# Swapping side chains on a minibinder for a FAS1-like dehydratase domain

The surface covered by this binder has two parts: a β-strand whose backbone is available for pairing, and a neighbouring, largely nonpolar patch of helices and loops. It belongs to a bacterial FAS1-like dehydratase domain-containing protein.

Target sequence: MKAEELVGKVYAPFTVDVEKGRLRLFAKAIGESNPVYLDDDAAKKAGYASLPAPPTFAFSIAMDAEQPFKILEDLGVDKTRSMHGEQIFDYIEPICAGDTITGVQRVVETFEKKGGAMRFIVTETLLKNQHTRPVANLRTVIIVRQG

Starting binder, 94 residues: RRRRITIRFDDDDIRVESPDATVRMRRGDGRIELEIRLPNGEVARGVVFRNPDDPDYATLELENDDGSRTRDVPFSNQSFIFHIVDYATDFFER

In silico complex, binder last:
């Protein structure tokens, strides 16, 4: 399948439950010591419904759904020929423990550089919570080398 | 409140833009050199390197005009760059 044929494609929705244990592990992995990210009572005193997610946690949600792999499968491209060009996080509302996040990824643009040696696939993934409120939009640029 | 974090990857150069800070990183063999710049013009510079004896950890050393600090950061199962981005973007409501 050619990259330009992907423009406008919408992938199947995915759903992830945000669990306290996962958030604590993520916070510890990034060296975070602020009790707001570790202690539920501290998070609630700070005004959150429960433990809030650090900003880049949203990317791990999309990776759990194997979204980049699905795009590469459609292109018939081995993942070793791809790389990350750009990642944008637009946060609208906090993501907290206890949320159920549904994401929908779509291909919004493709283009080529260096005479077609490099293909660029631009996606957007809109994340909504269990109340159907948008919480984040992720924009990703994937770069694929063409043989 | 809406916040935008932009990460651009250009070979060994990584640039991060956020409302609370900009971060410029340059990767090399075994280390990342970085600069954190706040909107008020304050600058911190540093280096991150993996512990050669314990690959699950990296050491972050930062320095500004007021002094230096050192932190060991777990490097277990996330992209190390995203760990630095989260640390630098002040998502903790300082």

At the start, the binder's first strand pairs with the target strand running from His84 to Tyr91. The binder's helix lies against target Ile30, Pro55, Thr56 and Phe59, and its seventh strand reaches target Ala29 and Gly31.

All structures and effects of swaps described here are computed predictions, not measurements. Each variant is made from the best binder so far, the current lead, and compared with it.

## Arginine 2 to isoleucine

Binder Arg2, in the loop before the first strand, rests against target Ile92. With isoleucine in its place, predicted binding holds steady. The new side chain touches target Asp90 instead, apparently an even trade, and the starting design remains the lead.

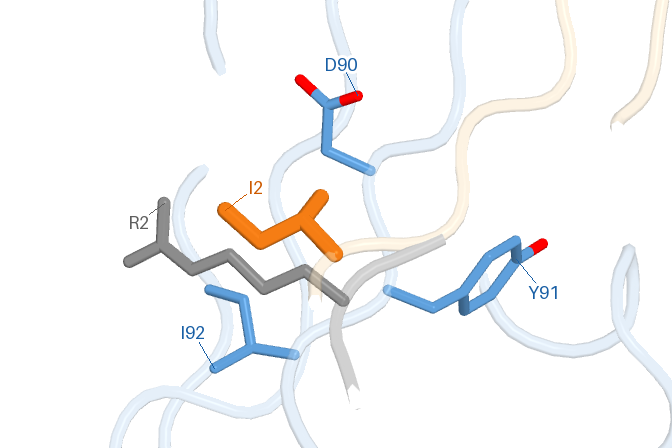
Arginine 2 to isoleucine near target Asp90, Tyr91 and Ile92, with the old side chain gray, the new one orange and target residues blue. In every panel, a dashed line is a polar contact in that particular model; the text goes by what most predictions agree on, which may be fewer bonds.

## Arginine 1 to tyrosine, phenylalanine 9 to leucine

Binder Arg1 only grazes target Tyr91 and Ile92, while Phe9, in the first strand, lies against target His84 and Gly85. The pair of swaps seems not to matter for predicted binding and is set aside. Tyr1 reaches target Glu93 and Pro94. Leu9 keeps the His84 contact and a backbone hydrogen bond to Gly85, so an aromatic ring may be unnecessary here.

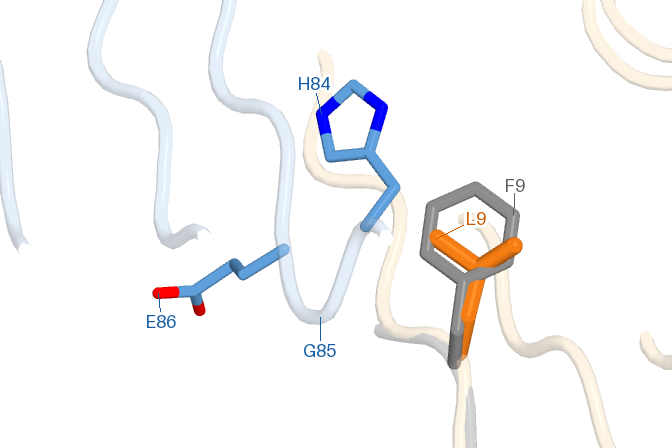
Phenylalanine 9 to leucine, beside target His84, Gly85 and Glu86.

## Arginine 71 to glycine

In the seventh strand, binder Arg71 hydrogen-bonds to the backbone of target Gly31. Versus the current lead, the glycine variant is predicted to bind about equally well, and it is not kept. The bond disappears and the binder shifts, losing some packing while its Tyr57 meets target Ala29 and its Ser79 bonds to target Glu32. Gains may offset losses.

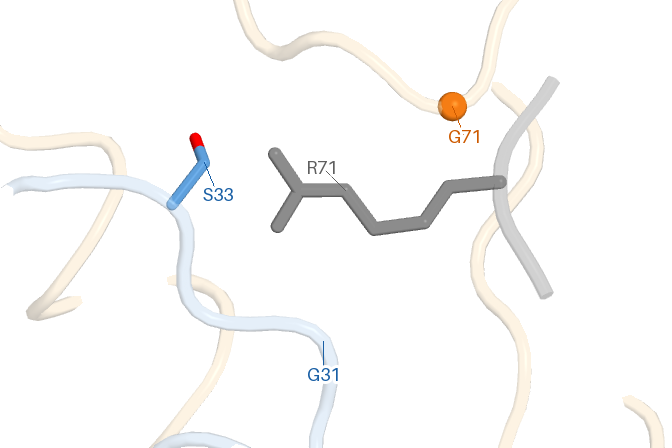
Arginine 71 to glycine, with target Gly31 and Ser33.

## Histidine 83 to tyrosine, aspartate 90 to leucine

Both positions lie in the binder's helix, where His83 touches target Ile30 and Asp90 has no lasting partner. Under these swaps, modelled binding is better, and the variant becomes the lead.

Tyr83 spans target Phe26 and Ile30, and Leu90 settles against target Tyr37, Pro54 and Pro55. A larger ring and a hydrocarbon in place of a charge plausibly cover this nonpolar patch better, though neither swap can be credited alone.

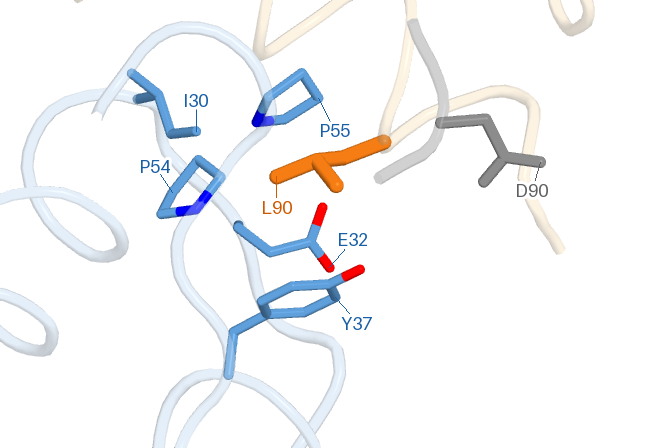
Aspartate 90 to leucine near target Tyr37, Pro54 and Pro55, with the old binder overlaid on the new pose.

## Arginine 69 to lysine

Binder Arg69, in the seventh strand, makes no consistent contact with the target. When lysine is tried, predicted binding stays level and the lead is unchanged. Lysine finds no partner either, which probably explains the result.

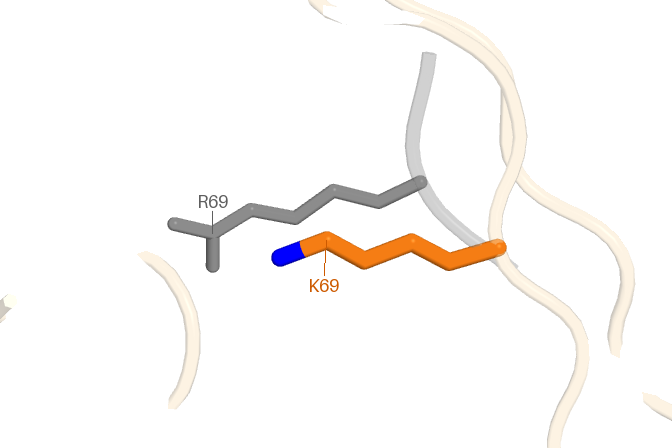
Arginine 69 to lysine, with no target residue near enough to draw.

## Arginine 71 to histidine

Binder Arg71 still offers its hydrogen bond to the backbone of target Gly31. Histidine seems to help predicted binding and is carried forward. It bonds to the backbone of both target Ala29 and Gly31 and lies against Ile30 and Gly31. Nearby, binder Asp86 and Tyr87 gain contact with target Ile30. A compact polar ring appears to suit this exposed backbone because it can pack and hydrogen-bond at once.

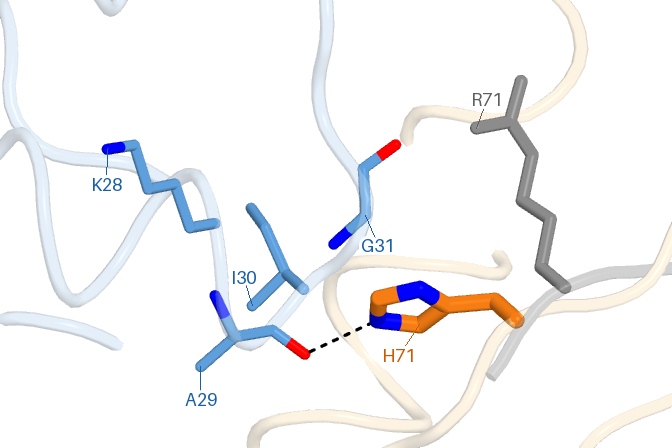
Arginine 71 to histidine, beside target Lys28, Ala29, Ile30 and Gly31.

## Arginine 2 to methionine, tyrosine 87 to histidine

Binder Arg2 now just brushes target Tyr91 and Ile92, and Tyr87, in the helix, covers target Ile30 and Gly31. Versus the current lead, this variant is predicted to be a far weaker binder, and it is dropped.

Met2 touches target Asp90. His87 turns to hydrogen-bond with target Glu32, and binder His71 loses its hold on target Ala29 and Ile30. Since position 2 has already tolerated a swap, disturbed packing around Ile30 is the likelier cause, though the variant does not separate the two changes.

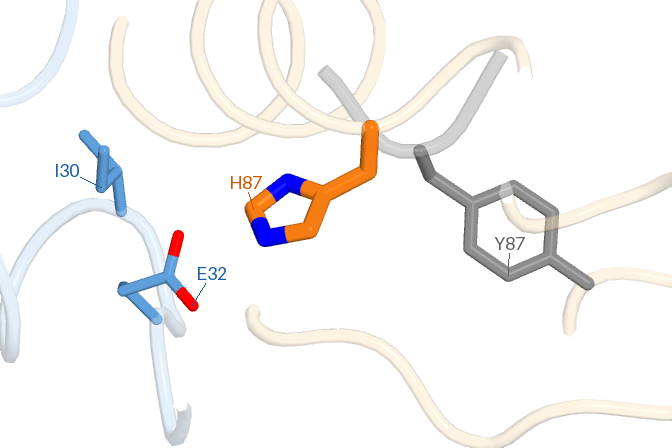
Tyrosine 87 to histidine near target Ile30 and Glu32, with the old binder overlaid on the new pose.

## Arginine 2 to glycine, isoleucine 7 to valine

Binder Arg2 skims target Tyr91 and Ile92, while Ile7, in the first strand, pairs through its backbone with target Gln87. Under these swaps, computed binding is essentially unaffected, so the lead stands. Gly2 hardly meets the target, and Val7 keeps the backbone bond. Valine, β-branched like isoleucine, probably supports the strand equally well.

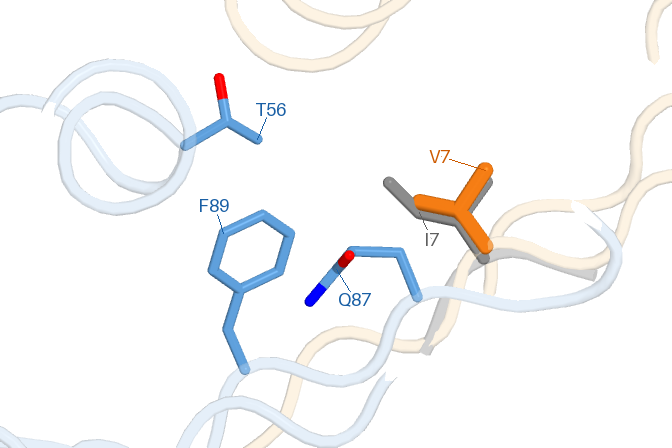
Isoleucine 7 to valine, with target Thr56, Gln87 and Phe89.

## Arginine 4 to phenylalanine, aspartate 86 to isoleucine

In the first strand, binder Arg4 lies on target Ile88 and forms a salt bridge with target Asp90. In the helix, binder Asp86 nestles among target Ile30, Pro54, Pro55 and Thr56, hydrogen-bonding to both the backbone and side chain of Thr56. With both swaps made, predicted binding drops sharply, and the variant is discarded.

No reliable bound arrangement emerges, so new contacts cannot be described. Neither nonpolar side chain can reproduce the old polar bonds, and either loss or both could be responsible.

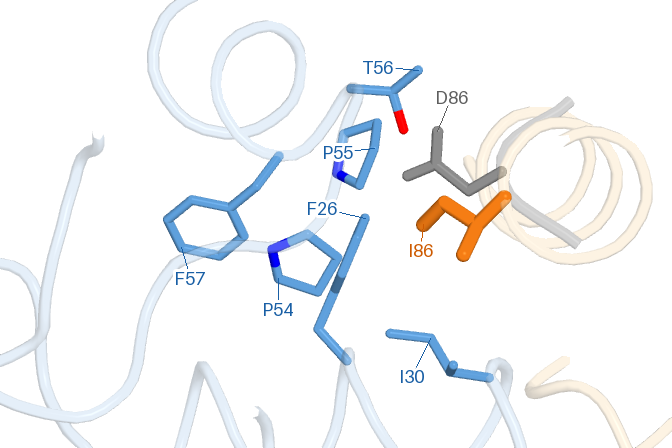
Aspartate 86 to isoleucine, among target Ile30, Pro54, Pro55 and Thr56.

## Isoleucine 7 to methionine, arginine 8 to lysine

Binder Ile7 pairs with target Gln87, and its strand neighbour Arg8 forms a salt bridge with target Glu86. These swaps seem to hurt predicted binding and are not kept. Met7 retains the backbone bond and adds packing against Gln87, while Lys8 touches Glu86 without the salt bridge. That loss, or the loss of β-branching at position 7, may be the cost.

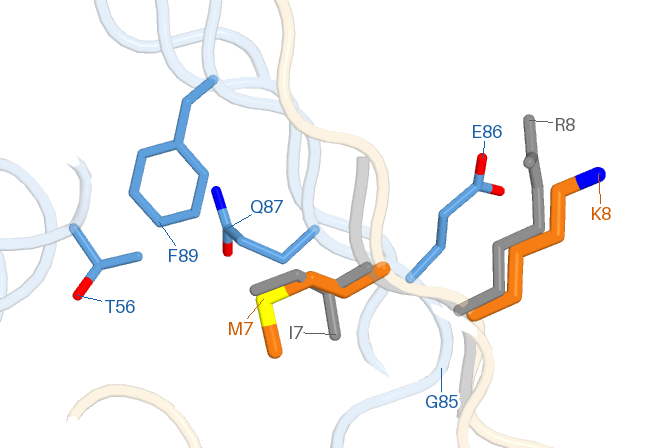
Isoleucine 7 to methionine and arginine 8 to lysine, near target Glu86, Gln87 and Phe89.

## Arginine 2 to glycine, serine 79 to leucine

Binder Arg2 has only glancing contact with target Tyr91 and Ile92, and Ser79, in the loop before the helix, has no stable partner. Versus the current lead, this variant is expected to be the stronger binder, and both swaps are carried forward.

Gly2 stays at the fringe, whereas Leu79 rests on target Phe59 and Ser60. The added nonpolar contact is the likelier explanation, since Gly2 brings no gain when paired with Val7, but Leu79 is not tested alone.

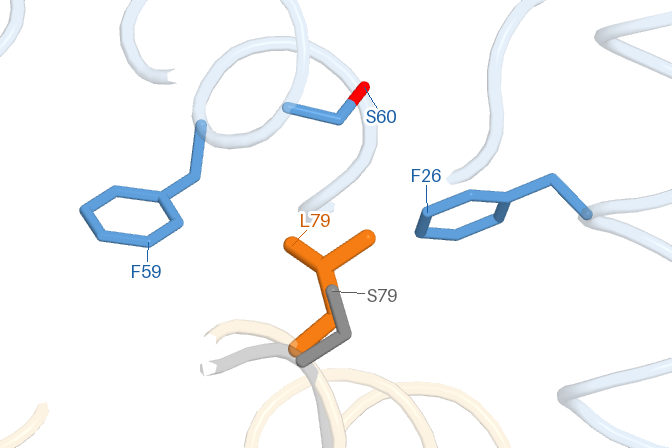
Serine 79 to leucine, beside target Phe26, Phe59 and Ser60.

## Isoleucine 7 to valine

In the new lead, binder Ile7 still shares a backbone hydrogen bond with target Gln87. Under valine alone, modelled binding is about the same, and isoleucine stays. The bond persists, suggesting that isoleucine's extra carbon adds little.

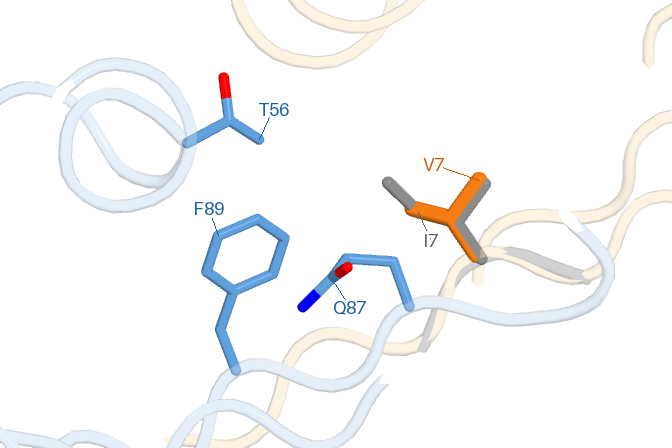
Isoleucine 7 to valine, near target Thr56, Gln87 and Phe89.

## Isoleucine 7 to valine, arginine 69 to lysine

Binder Ile7 pairs with target Gln87, while Arg69 has no regular partner. When the two swaps are tried together, predicted binding holds steady, and neither is adopted. Val7 preserves the pairing and Lys69 stays out of the interface, consistent with their separate results.

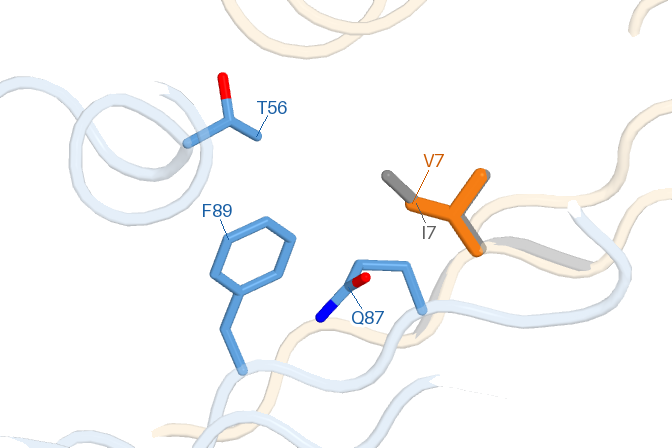
Isoleucine 7 to valine in the double variant, with target Thr56, Gln87 and Phe89.

## Arginine 69 to lysine, tyrosine 87 to phenylalanine

Binder Arg69 lies outside the interface, and Tyr87 sits against target Ile30 and Gly31. This combination seems not to matter for predicted binding, leaving the lead as it is. Lys69 again finds no partner, and Phe87 keeps tyrosine's contacts. Taken with the earlier histidine variant, this suggests that the six-membered ring matters more than its hydroxyl.

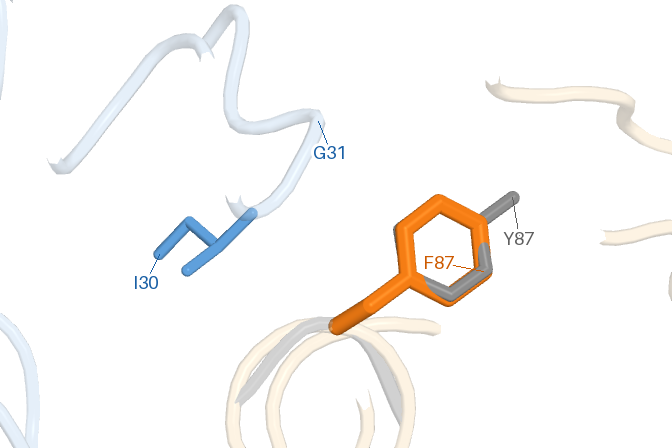
Tyrosine 87 to phenylalanine, beside target Ile30 and Gly31.

## Glutamine 78 to tryptophan, arginine 94 to tyrosine

Binder Gln78, in a loop, touches target Met63. At the binder's C-terminus, Arg94 bonds to the backbone of target Ile30 and Gly31 and forms a salt bridge with target Glu32. Versus the current lead, the variant is predicted to be the weaker binder and is set aside.

Trp78 reaches target Met63 and Phe69, while Tyr94 moves to target Asn34 and Pro35. The new packing may fail to repay arginine's lost polar bonds, although the bulky tryptophan could also contribute.

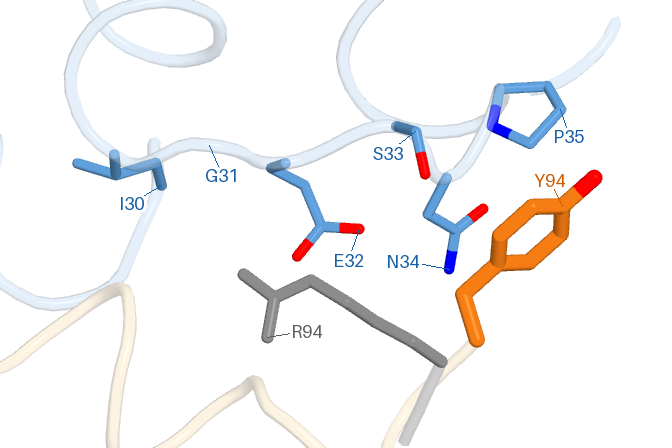
Arginine 94 to tyrosine, along target Ile30 to Pro35.

## Arginine 4 to isoleucine, histidine 71 to leucine

Binder Arg4 touches target Ile88 and pairs its charge with target Asp90, while His71 grips target Ala29 to Gly31. Under these swaps, computed binding is worse, and the lead is retained. Ile4 touches Asp90 without a salt bridge, and Leu71 touches Gly31 without hydrogen bonds. Both put hydrocarbon against polar groups, so either may account for the decline.

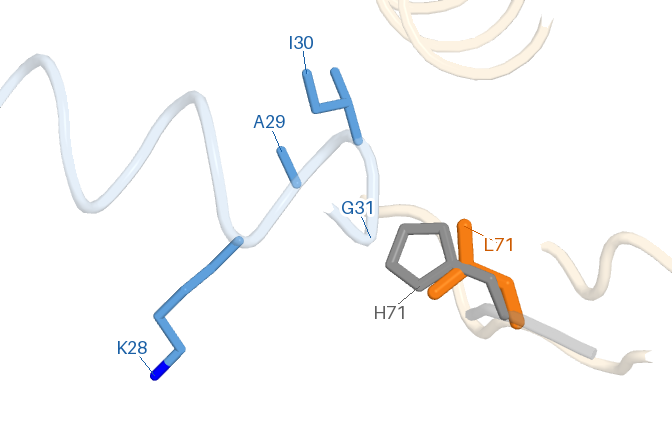
Histidine 71 to leucine, with target Lys28, Ala29, Ile30 and Gly31.

## The final design and what this target wants

The best design carries arginine 2 to glycine, arginine 71 to histidine, serine 79 to leucine, histidine 83 to tyrosine and aspartate 90 to leucine. It is predicted to bind far better than the start, with a confidently modelled interface.

Final sequence: RGRRITIRFDDDDIRVESPDATVRMRRGDGRIELEIRLPNGEVARGVVFRNPDDPDYATLELENDDGSRTHDVPFSNQLFIFYIVDYATLFFER

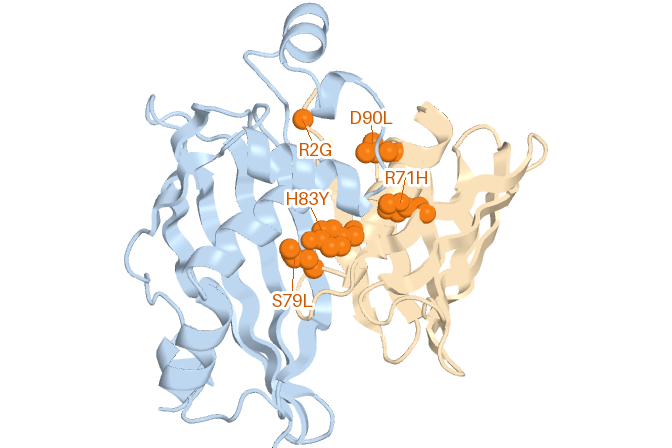
The final complex, with the target pale blue, the binder pale orange and side chains that differ from the start as orange spheres.

Along the target's strand, the predictions favor backbone pairing of binder positions 3, 5, 7 and 9 with target Tyr91, Phe89, Gln87 and Gly85. Binder arginines at 4 and 8 complement target Asp90 and Glu86, and either isoleucine or valine serves at 7.

Over the nonpolar patch, they favor hydrophobic and aromatic binder side chains: Leu79 on target Phe59, Tyr83 on target Phe26 and Ile30, Leu90 on target Pro55, and tyrosine or phenylalanine at 87 over target Ile30 and Gly31. Binder Phe82, never varied, bridges this patch and the target's strand.

Where the target offers polar groups, they favor matching partners: binder His71 at the backbone of target Ala29 and Gly31, Asp86 at target Thr56, and Arg94 at target Glu32.

The predictions argue against trading these hydrogen bonds and salt bridges for packing alone, and against histidine at 87, although each warning rests on paired swaps. Changes at binder positions 1, 2 and 69 appear to offer little. New hydrophobic side chains look most useful where a residue faces nonpolar target surface without yet engaging it.